# Reading a nanobody's interface with a ferritin-like protein

The starting design is a 124-residue nanobody set against a largely helical patch on its target, a DNA-binding ferritin-like protein (Dps family) from Actinoplanes xinjiangensis.

Target sequence: MGIRDIIEGKKQWRAHVARVKALPPDYRIVYQEMQKYLFKVGPTDLYDGRLLTGIVDFFEEGAAAGKNVLELIGSDVASFCDGLIKDSPTHRL

Starting nanobody: QVQLQESGGGLVQAGDSLRLSCAASGRLLSLYTMGWFRQAPGKEREFVAGISRNGGTTHYADFVKGRFTISRDNVKNTVYLQMNSLKPEDTAVYYCAADRSKTLSTLPESYDYWGQGTQVTVSS

Computed backbone of the complex, before any changes:
């Protein structure tokens, strides 16, 4: 990984964080809980943030459609996240 | 935006099987409830099958129950419709659709994104 790749990764992460900060407040709170949960329990071979950016894409679409975050995912953040990662490869043990 | 592309349609004989695929680019299908719909010439688009985000819940229209099976492979970002014992009445354009809502729906207007469709023609 070269110096340009390190700089590119920092730029992409800052852009991602900016997108999260721009979400409506209730979406942002739920996203932060999801991110915390997924880092705690998610498979070790999750993409380089592809799941996280996919969630932000999804939230932006829902917010633009005038839906509240509970209409998209329901009231149980952990249950929603478990569904997202249930078929993912794991490096358990 | 979700971009959906169906494949696997064609011309077959009554009694044959076909497997339709619906692939997505740019988005994770695991975030969406997915459905298959069909439309014959001069008819309204009608629900065929639906599958929940995690694949744990499926629902079928009464006319296809037992012959068709919906499934998903979220690793391959793909949804399938296995169609067995095909009949001439199954002739239609088949559409894959994605719904950001958490609840399965049989109504076309509930679905946010649609593929372009794949033709299935069943001759007697």
């Amino acid at each position: 990984m070269g110096i340009r790749d390190i700089i590119e990764g920092k730029k992409q992460w800052r852009a991602h964080v900016a997108r999260v900060k721009a979400l409506p407040p209730d979406y942002r709170i739920v996203y932060q809980e999801m991110q915390k949960y997924l880092f705690k329990v998610g498979p070790t071979d999750l993409y380089d943030g592809r799941l996280l950016t996919g969630i932000v894409d999804f939230f932006e679409e829902g917010a633009a459609a005038g839906k509240n975050v509970l209409e998209l995912i329901g009231s149980d953040v952990a249950s929603f996240c478990d569904g997202l990662i249930k078929d993912s490869p794991t490096h358990r043990l | 935006q979700v971009q959906l592309q169906e494949s696997g349609g064609g011309l077959v004989q009554a009694g044959d099987s076909l497997r339709l695929s619906c692939a997505a680019s740019g988005r994770l299908l695991s975030l969406y409830t997915m459905g298959w719909f069909r439309q014959a010439p001069g008819k309204e688009r009608e629900f065929v099958a639906g599958i929940s985000r995690n694949g744990g819940t499926t629902h079928y229209a009464d006319f296809v129950k037992g012959r068709f099976t919906i499934s998903r492979d979220n690793v391959k970002n793909t949804v399938y419709l296995q169609m067995n014992s095909l009949k001439p009445e199954d002739t239609a354009v088949y559409y894959c659709a994605a719904d950001r809502s958490k609840t399965l729906s049989t109504l076309p207007e509930s679905y946010d994104y649609w593929g372009q469709g794949t033709q299935v023609t069943v001759s007697s």

Numbering runs sequentially along each chain. Every structure and outcome here is computed, and none has been measured in the laboratory.

The nanobody's CDR1 lies along the target's R50 to E61 stretch and reaches across to target F80 and L84. CDR2 meets target L72, F80 and K86, while CDR3 covers target F58, E61, L72 and G74. Substitutions are always in the nanobody, and each variant is compared with the parent sequence, the best design so far.

## R27->K and N54->M

R27 forms salt bridges with target D57 and E61, and N54 has a backbone hydrogen bond to target K86. Do R27->K and N54->M reduce binding?

Yes, predicted binding falls sharply, and the model cannot place the variant reliably. Lysine keeps the charge but may not bridge two carboxylates as arginine does, though methionine could equally be responsible.

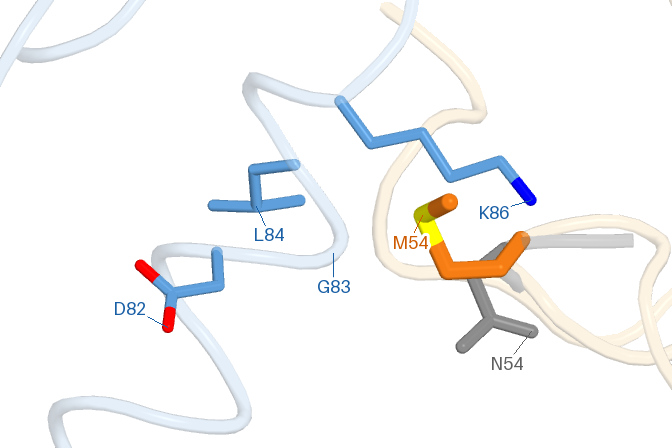
N54->M is laid onto the earlier pose near target G83, L84 and K86, with the old side chain gray, the new one orange and target residues blue. The close-ups each come from a single predicted structure, whose polar contacts are dashed; a bond that most other predictions lack is treated as absent in the text.

## Y32->L

Y32 rests against target F58 and hydrogen-bonds to target E61. Does Y32->L help or hurt?

It hurts badly in the prediction, leaving no dependable pose. Leucine has neither the ring nor the hydroxyl that appear to suit this pair of neighbours.

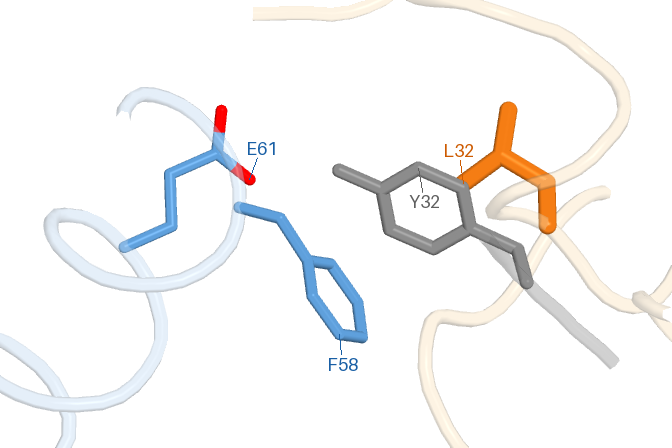
Y32->L is shown with target F58 and E61.

## G26->I and R53->L

G26 grazes target D57, while R53 hydrogen-bonds to the backbone of target L72 and leans on F80. What verdict would you give G26->I with R53->L?

Unfavourable: modelled binding goes down and the pose becomes uncertain. Leucine's side chain cannot hydrogen-bond, and isoleucine may restrict the loop, but the two effects cannot be separated.

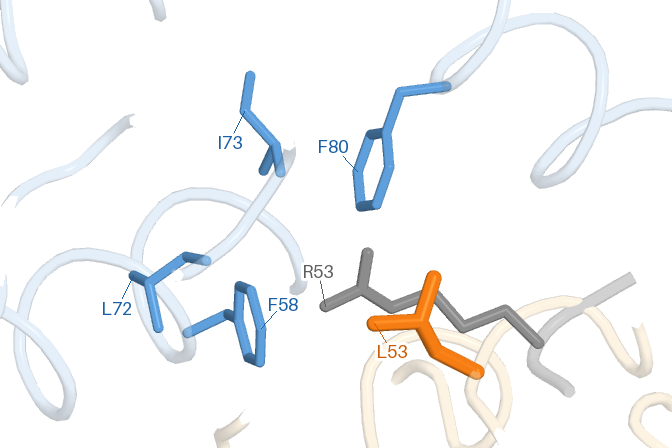
R53->L is shown with target F58, L72, I73 and F80.

## R100->I

R100 lies against target F58, E61 and L72. Is the R100->I variant worth pursuing?

No, it is predicted to bind far worse, with no trustworthy placement. Isoleucine branches right beside the backbone, a shape that may fit this spot poorly.

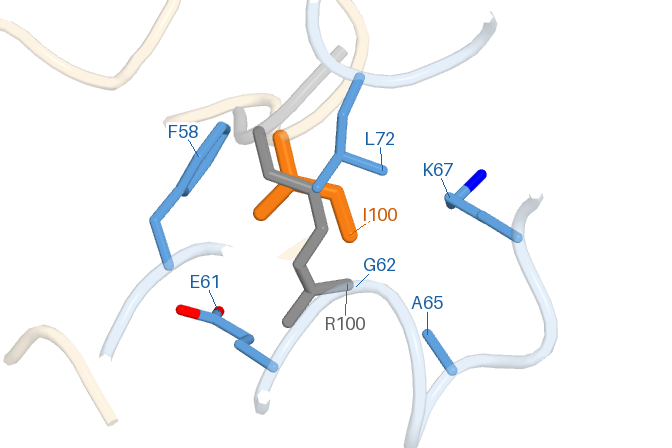
R100->I is shown among target F58, E61, K67 and L72.

## Y32->F and S101->K

Y32 contacts target F58 and E61, whereas S101 only brushes target E71. Do Y32->F and S101->K reduce binding?

Yes, computed binding drops steeply and no pose is convincing. Phenylalanine keeps the ring but lacks the hydroxyl for E61. That is a plausible cause, although the long lysine may also interfere.

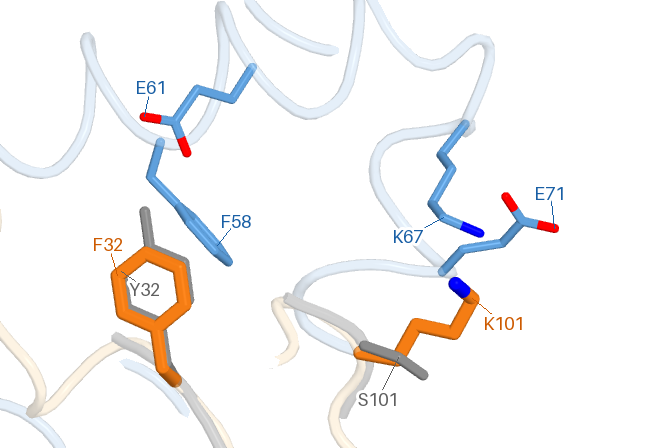
Y32->F and S101->K are laid onto the earlier pose beside target F58, E61, K67 and E71.

## G26->S and S101->V

G26 and S101 sit at the fringe, just reaching target D57 and E71 respectively. Do G26->S and S101->V help or hurt?

They hurt predicted binding, and the placement is unreliable. Such faint contacts do not explain the loss, which may involve loop shape.

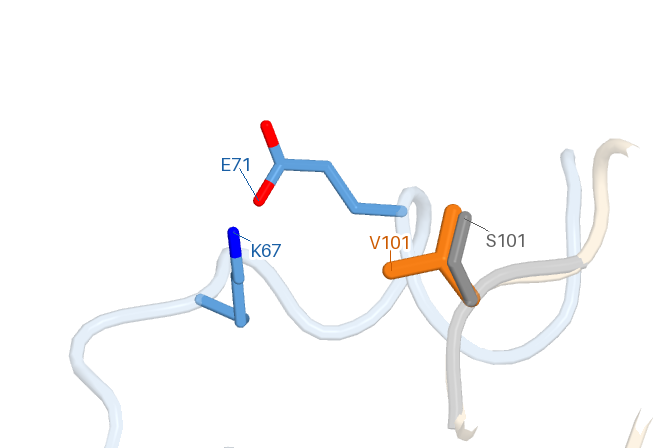
S101->V is shown near target K67 and E71.

## L31->V and S101->A

L31 nestles among target G54, F58, F80 and L84, and S101 skims target E71. What verdict would you give L31->V with S101->A?

Favourable: predicted binding goes up, and this becomes the parent sequence. V31 keeps F58, F80 and L84, while A101 has no consistent contact. Nanobody L28 picks up target G54, N74 bonds to the target G83 backbone, and K102 leaves target G74. Smaller side chains may let the loops settle differently, but neither substitution can be credited alone.

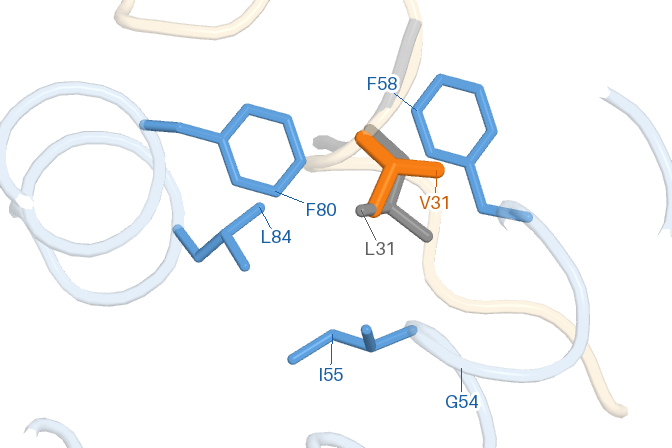
L31->V is shown among target G54, F58, F80 and L84.

## R53->N and R100->L

R53 now bonds to the backbone of target L72 and I73 and touches I73 and F80. R100 rests on target F58 and E61. Is the variant with R53->N and R100->L worth pursuing?

Yes, it is predicted to bind better, and both substitutions carry forward. N53 retains the L72 bond and F80 contact, and L100 adds target K67 to F58 and E61. Nanobody K102 gains a backbone bond with target E71 and contact with I73, though R27 loses its salt bridge to target D57.

Leucine branches farther out than isoleucine, which may suit position 100, but the two were tried in different backgrounds.

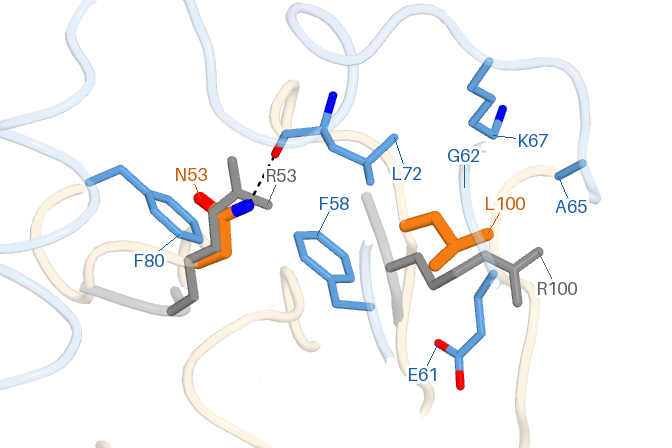
R100->L and R53->N are shown with target F58, E61, K67, L72 and F80.

## N53->R

N53 bonds to the target L72 backbone and touches F80. Does N53->R reduce binding?

Yes, modelled binding declines. Arginine keeps both contacts and adds target F58, and the R27 bridge to target D57 returns, but nanobody K102 loses target E71 and I73. This reversal isolates a benefit from asparagine, whose compactness perhaps lets CDR3 approach the target backbone.

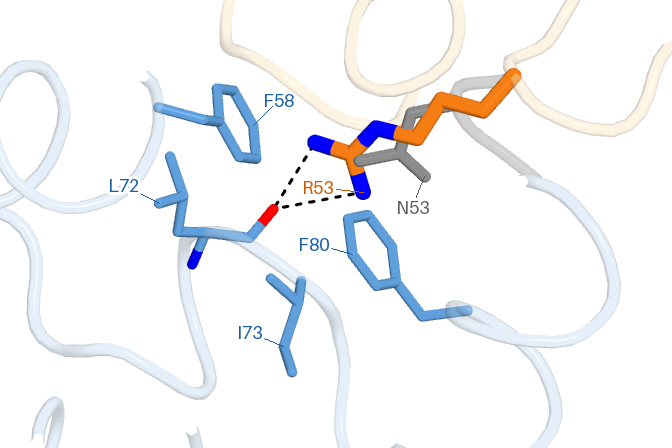
N53->R is shown with target F58, L72, I73 and F80.

## N53->Q and L100->T

N53 meets target L72 and F80, and L100 covers target F58, E61 and K67. Do N53->Q and L100->T help or hurt?

They hurt, according to the prediction. Q53 preserves the asparagine's contacts, while T100 keeps F58 and hydrogen-bonds to K67 but gives up E61. The backbone bond between nanobody K102 and target E71 disappears again. Either the longer amide or threonine's smaller nonpolar surface could be the cause.

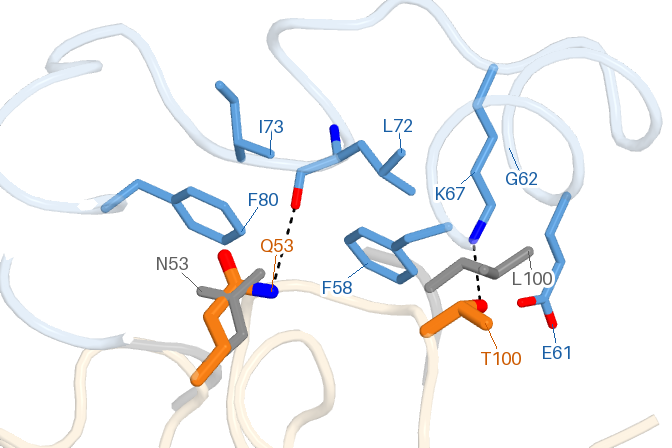
L100->T and N53->Q are shown with target F58, E61, K67, L72 and F80.

## S30->Y and Y113->E

S30 scarcely reaches target L84, while Y113 lies against target E61 and hydrogen-bonds to it. What verdict would you give S30->Y with Y113->E?

Strongly unfavourable: predicted binding plunges and no reliable pose emerges. Glutamate at 113 would probably repel E61, and tyrosine at 30 might add crowding.

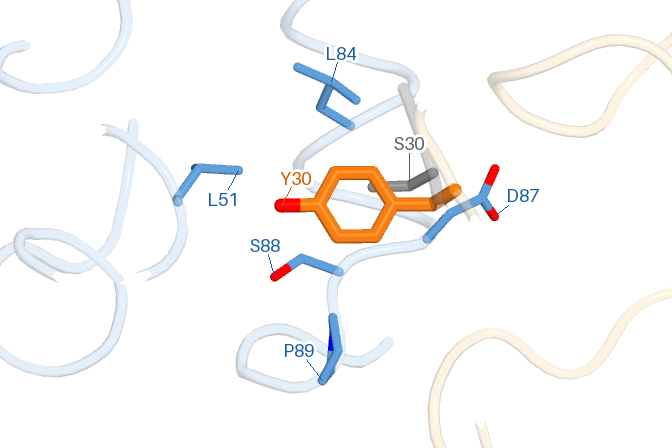
S30->Y is shown near target L51, L84 and D87.

## R27->Q and Y32->D

R27 touches target D57 and forms a salt bridge with E61, and Y32 contacts target F58 and E61. Is the variant with R27->Q and Y32->D worth pursuing?

No, it is expected to bind far worse, and its pose is unresolved. Together the substitutions remove a positive charge and add a negative one beside an acidic patch, a likely mismatch.

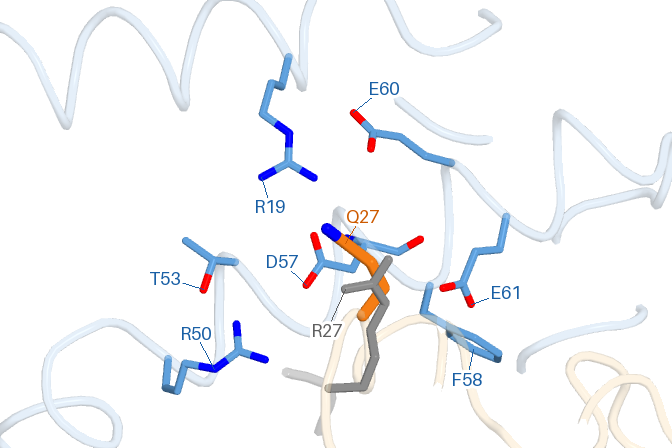
R27->Q is laid onto the earlier pose near target D57, F58 and E61.

## G26->P

G26 makes only glancing contact with target D57. Does G26->P reduce binding?

Yes, the predicted loss is large. Proline makes no lasting contact, nanobody N74 leaves target D87, and R27 regains its bridge to target D57. These shifts hardly explain the result. Since every variant replacing G26 fares worse, CDR1 may need glycine's backbone freedom.

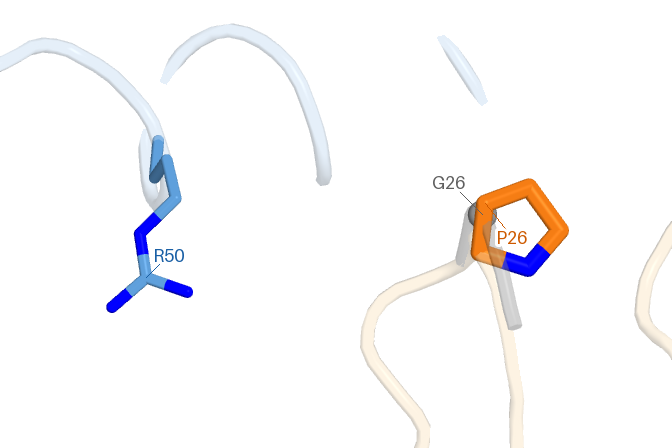
G26->P is shown with target R50.

## K102->A

K102 shares a backbone hydrogen bond with target E71 and lies on I73 and G74. Does K102->A help or hurt?

It helps greatly in the prediction and gives the new parent sequence. A102 bonds backbone to backbone with both E71 and L72 and still touches I73. In CDR2, N54 gains the target D76 backbone and S79, and G55 also bonds to S79. Removing the long side chain probably lets both loops sit closer.

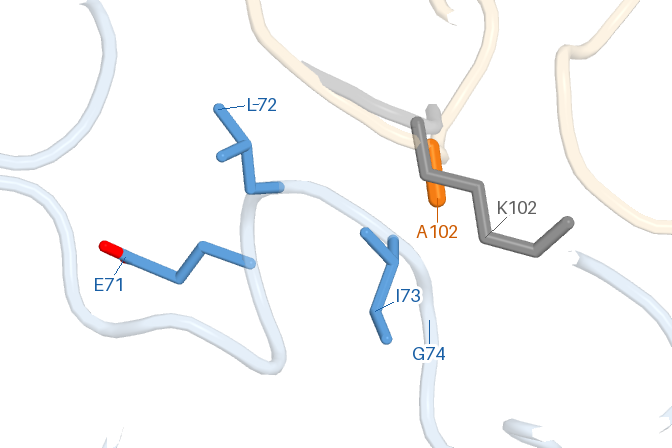
K102->A is shown beside target E71, L72, I73 and G74.

## V31->L

V31 touches target F58 and F80. What verdict would you give V31->L?

Neutral: computed binding is about flat, so valine stays. Leucine adds target I55 and L84, but nanobody L28 loses target G54 and Y113 no longer rests against target E61. The changes may cancel out, and either nonpolar residue seems acceptable.

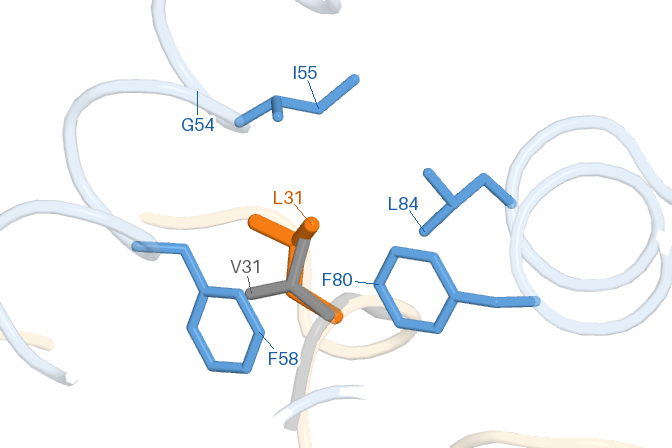
V31->L is shown among target I55, F58, F80 and L84.

## L28->F and A101->S

L28 sits on target L51 and G54, while A101 lightly brushes target K67, E71 and L72. Is the variant with L28->F and A101->S worth pursuing?

No, it is predicted to bind far worse. F28 adds target R50, and S101 remains peripheral. However, nanobody N54 and G55 lose their hydrogen bonds to target S79, and L100 loses its backbone bond to target K67. Either substitution could be shifting the nanobody.

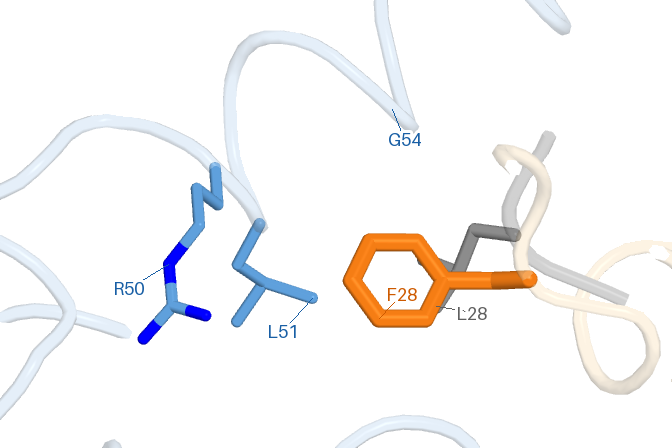
L28->F is shown with target R50, L51 and G54.

## L28->F and V31->T

L28 contacts target L51 and G54, and V31 contacts target F58 and F80. Do L28->F and V31->T reduce binding?

Yes, modelled binding goes down. F28 trades G54 for target Y47 and L84, while T31 adds target I55 and L84 but brings a hydroxyl into nonpolar surroundings. Both F28 variants lose ground, which suggests that the ring is too bulky, though it is never tried alone.

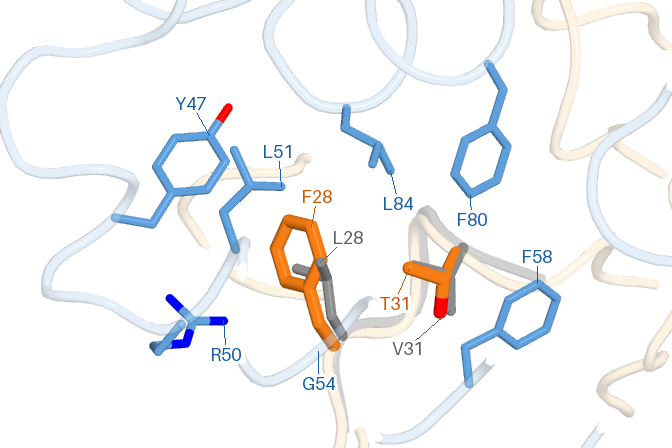
V31->T and L28->F are shown with target Y47, L51, F58, F80 and L84.

## What this target wants

The best design combines L31->V, R53->N, R100->L, S101->A and K102->A. It is predicted to bind far better than the start, with a confidently modelled interface.

Final nanobody: QVQLQESGGGLVQAGDSLRLSCAASGRLLSVYTMGWFRQAPGKEREFVAGISNNGGTTHYADFVKGRFTISRDNVKNTVYLQMNSLKPEDTAVYYCAADLAATLSTLPESYDYWGQGTQVTVSS

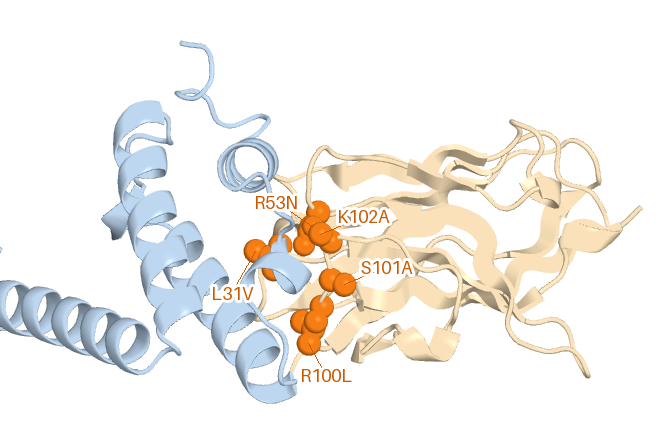
The final complex shows the target in pale blue and the nanobody in pale orange, with side chains that differ from the start as orange spheres.

The predictions favour aliphatic side chains over the target's nonpolar patch: leucine at nanobody position 28, valine or leucine at 31, and leucine at 100. Around target E61, they favour keeping the nanobody's positive R27 and hydrogen-bonding Y32 and Y113, although only Y32 is tested alone.

Along target E71 to S79, they favour compact residues that give access to the backbone. Asparagine at nanobody position 53 and alanine at 102 have the clearest support, with N54, G55 and A101 retained alongside them.

They argue against replacing nanobody G26 and against long side chains at 53 or 102. More tentatively, they disfavour acidic residues facing target E61, an aromatic ring at 28, and branching next to the backbone at 100.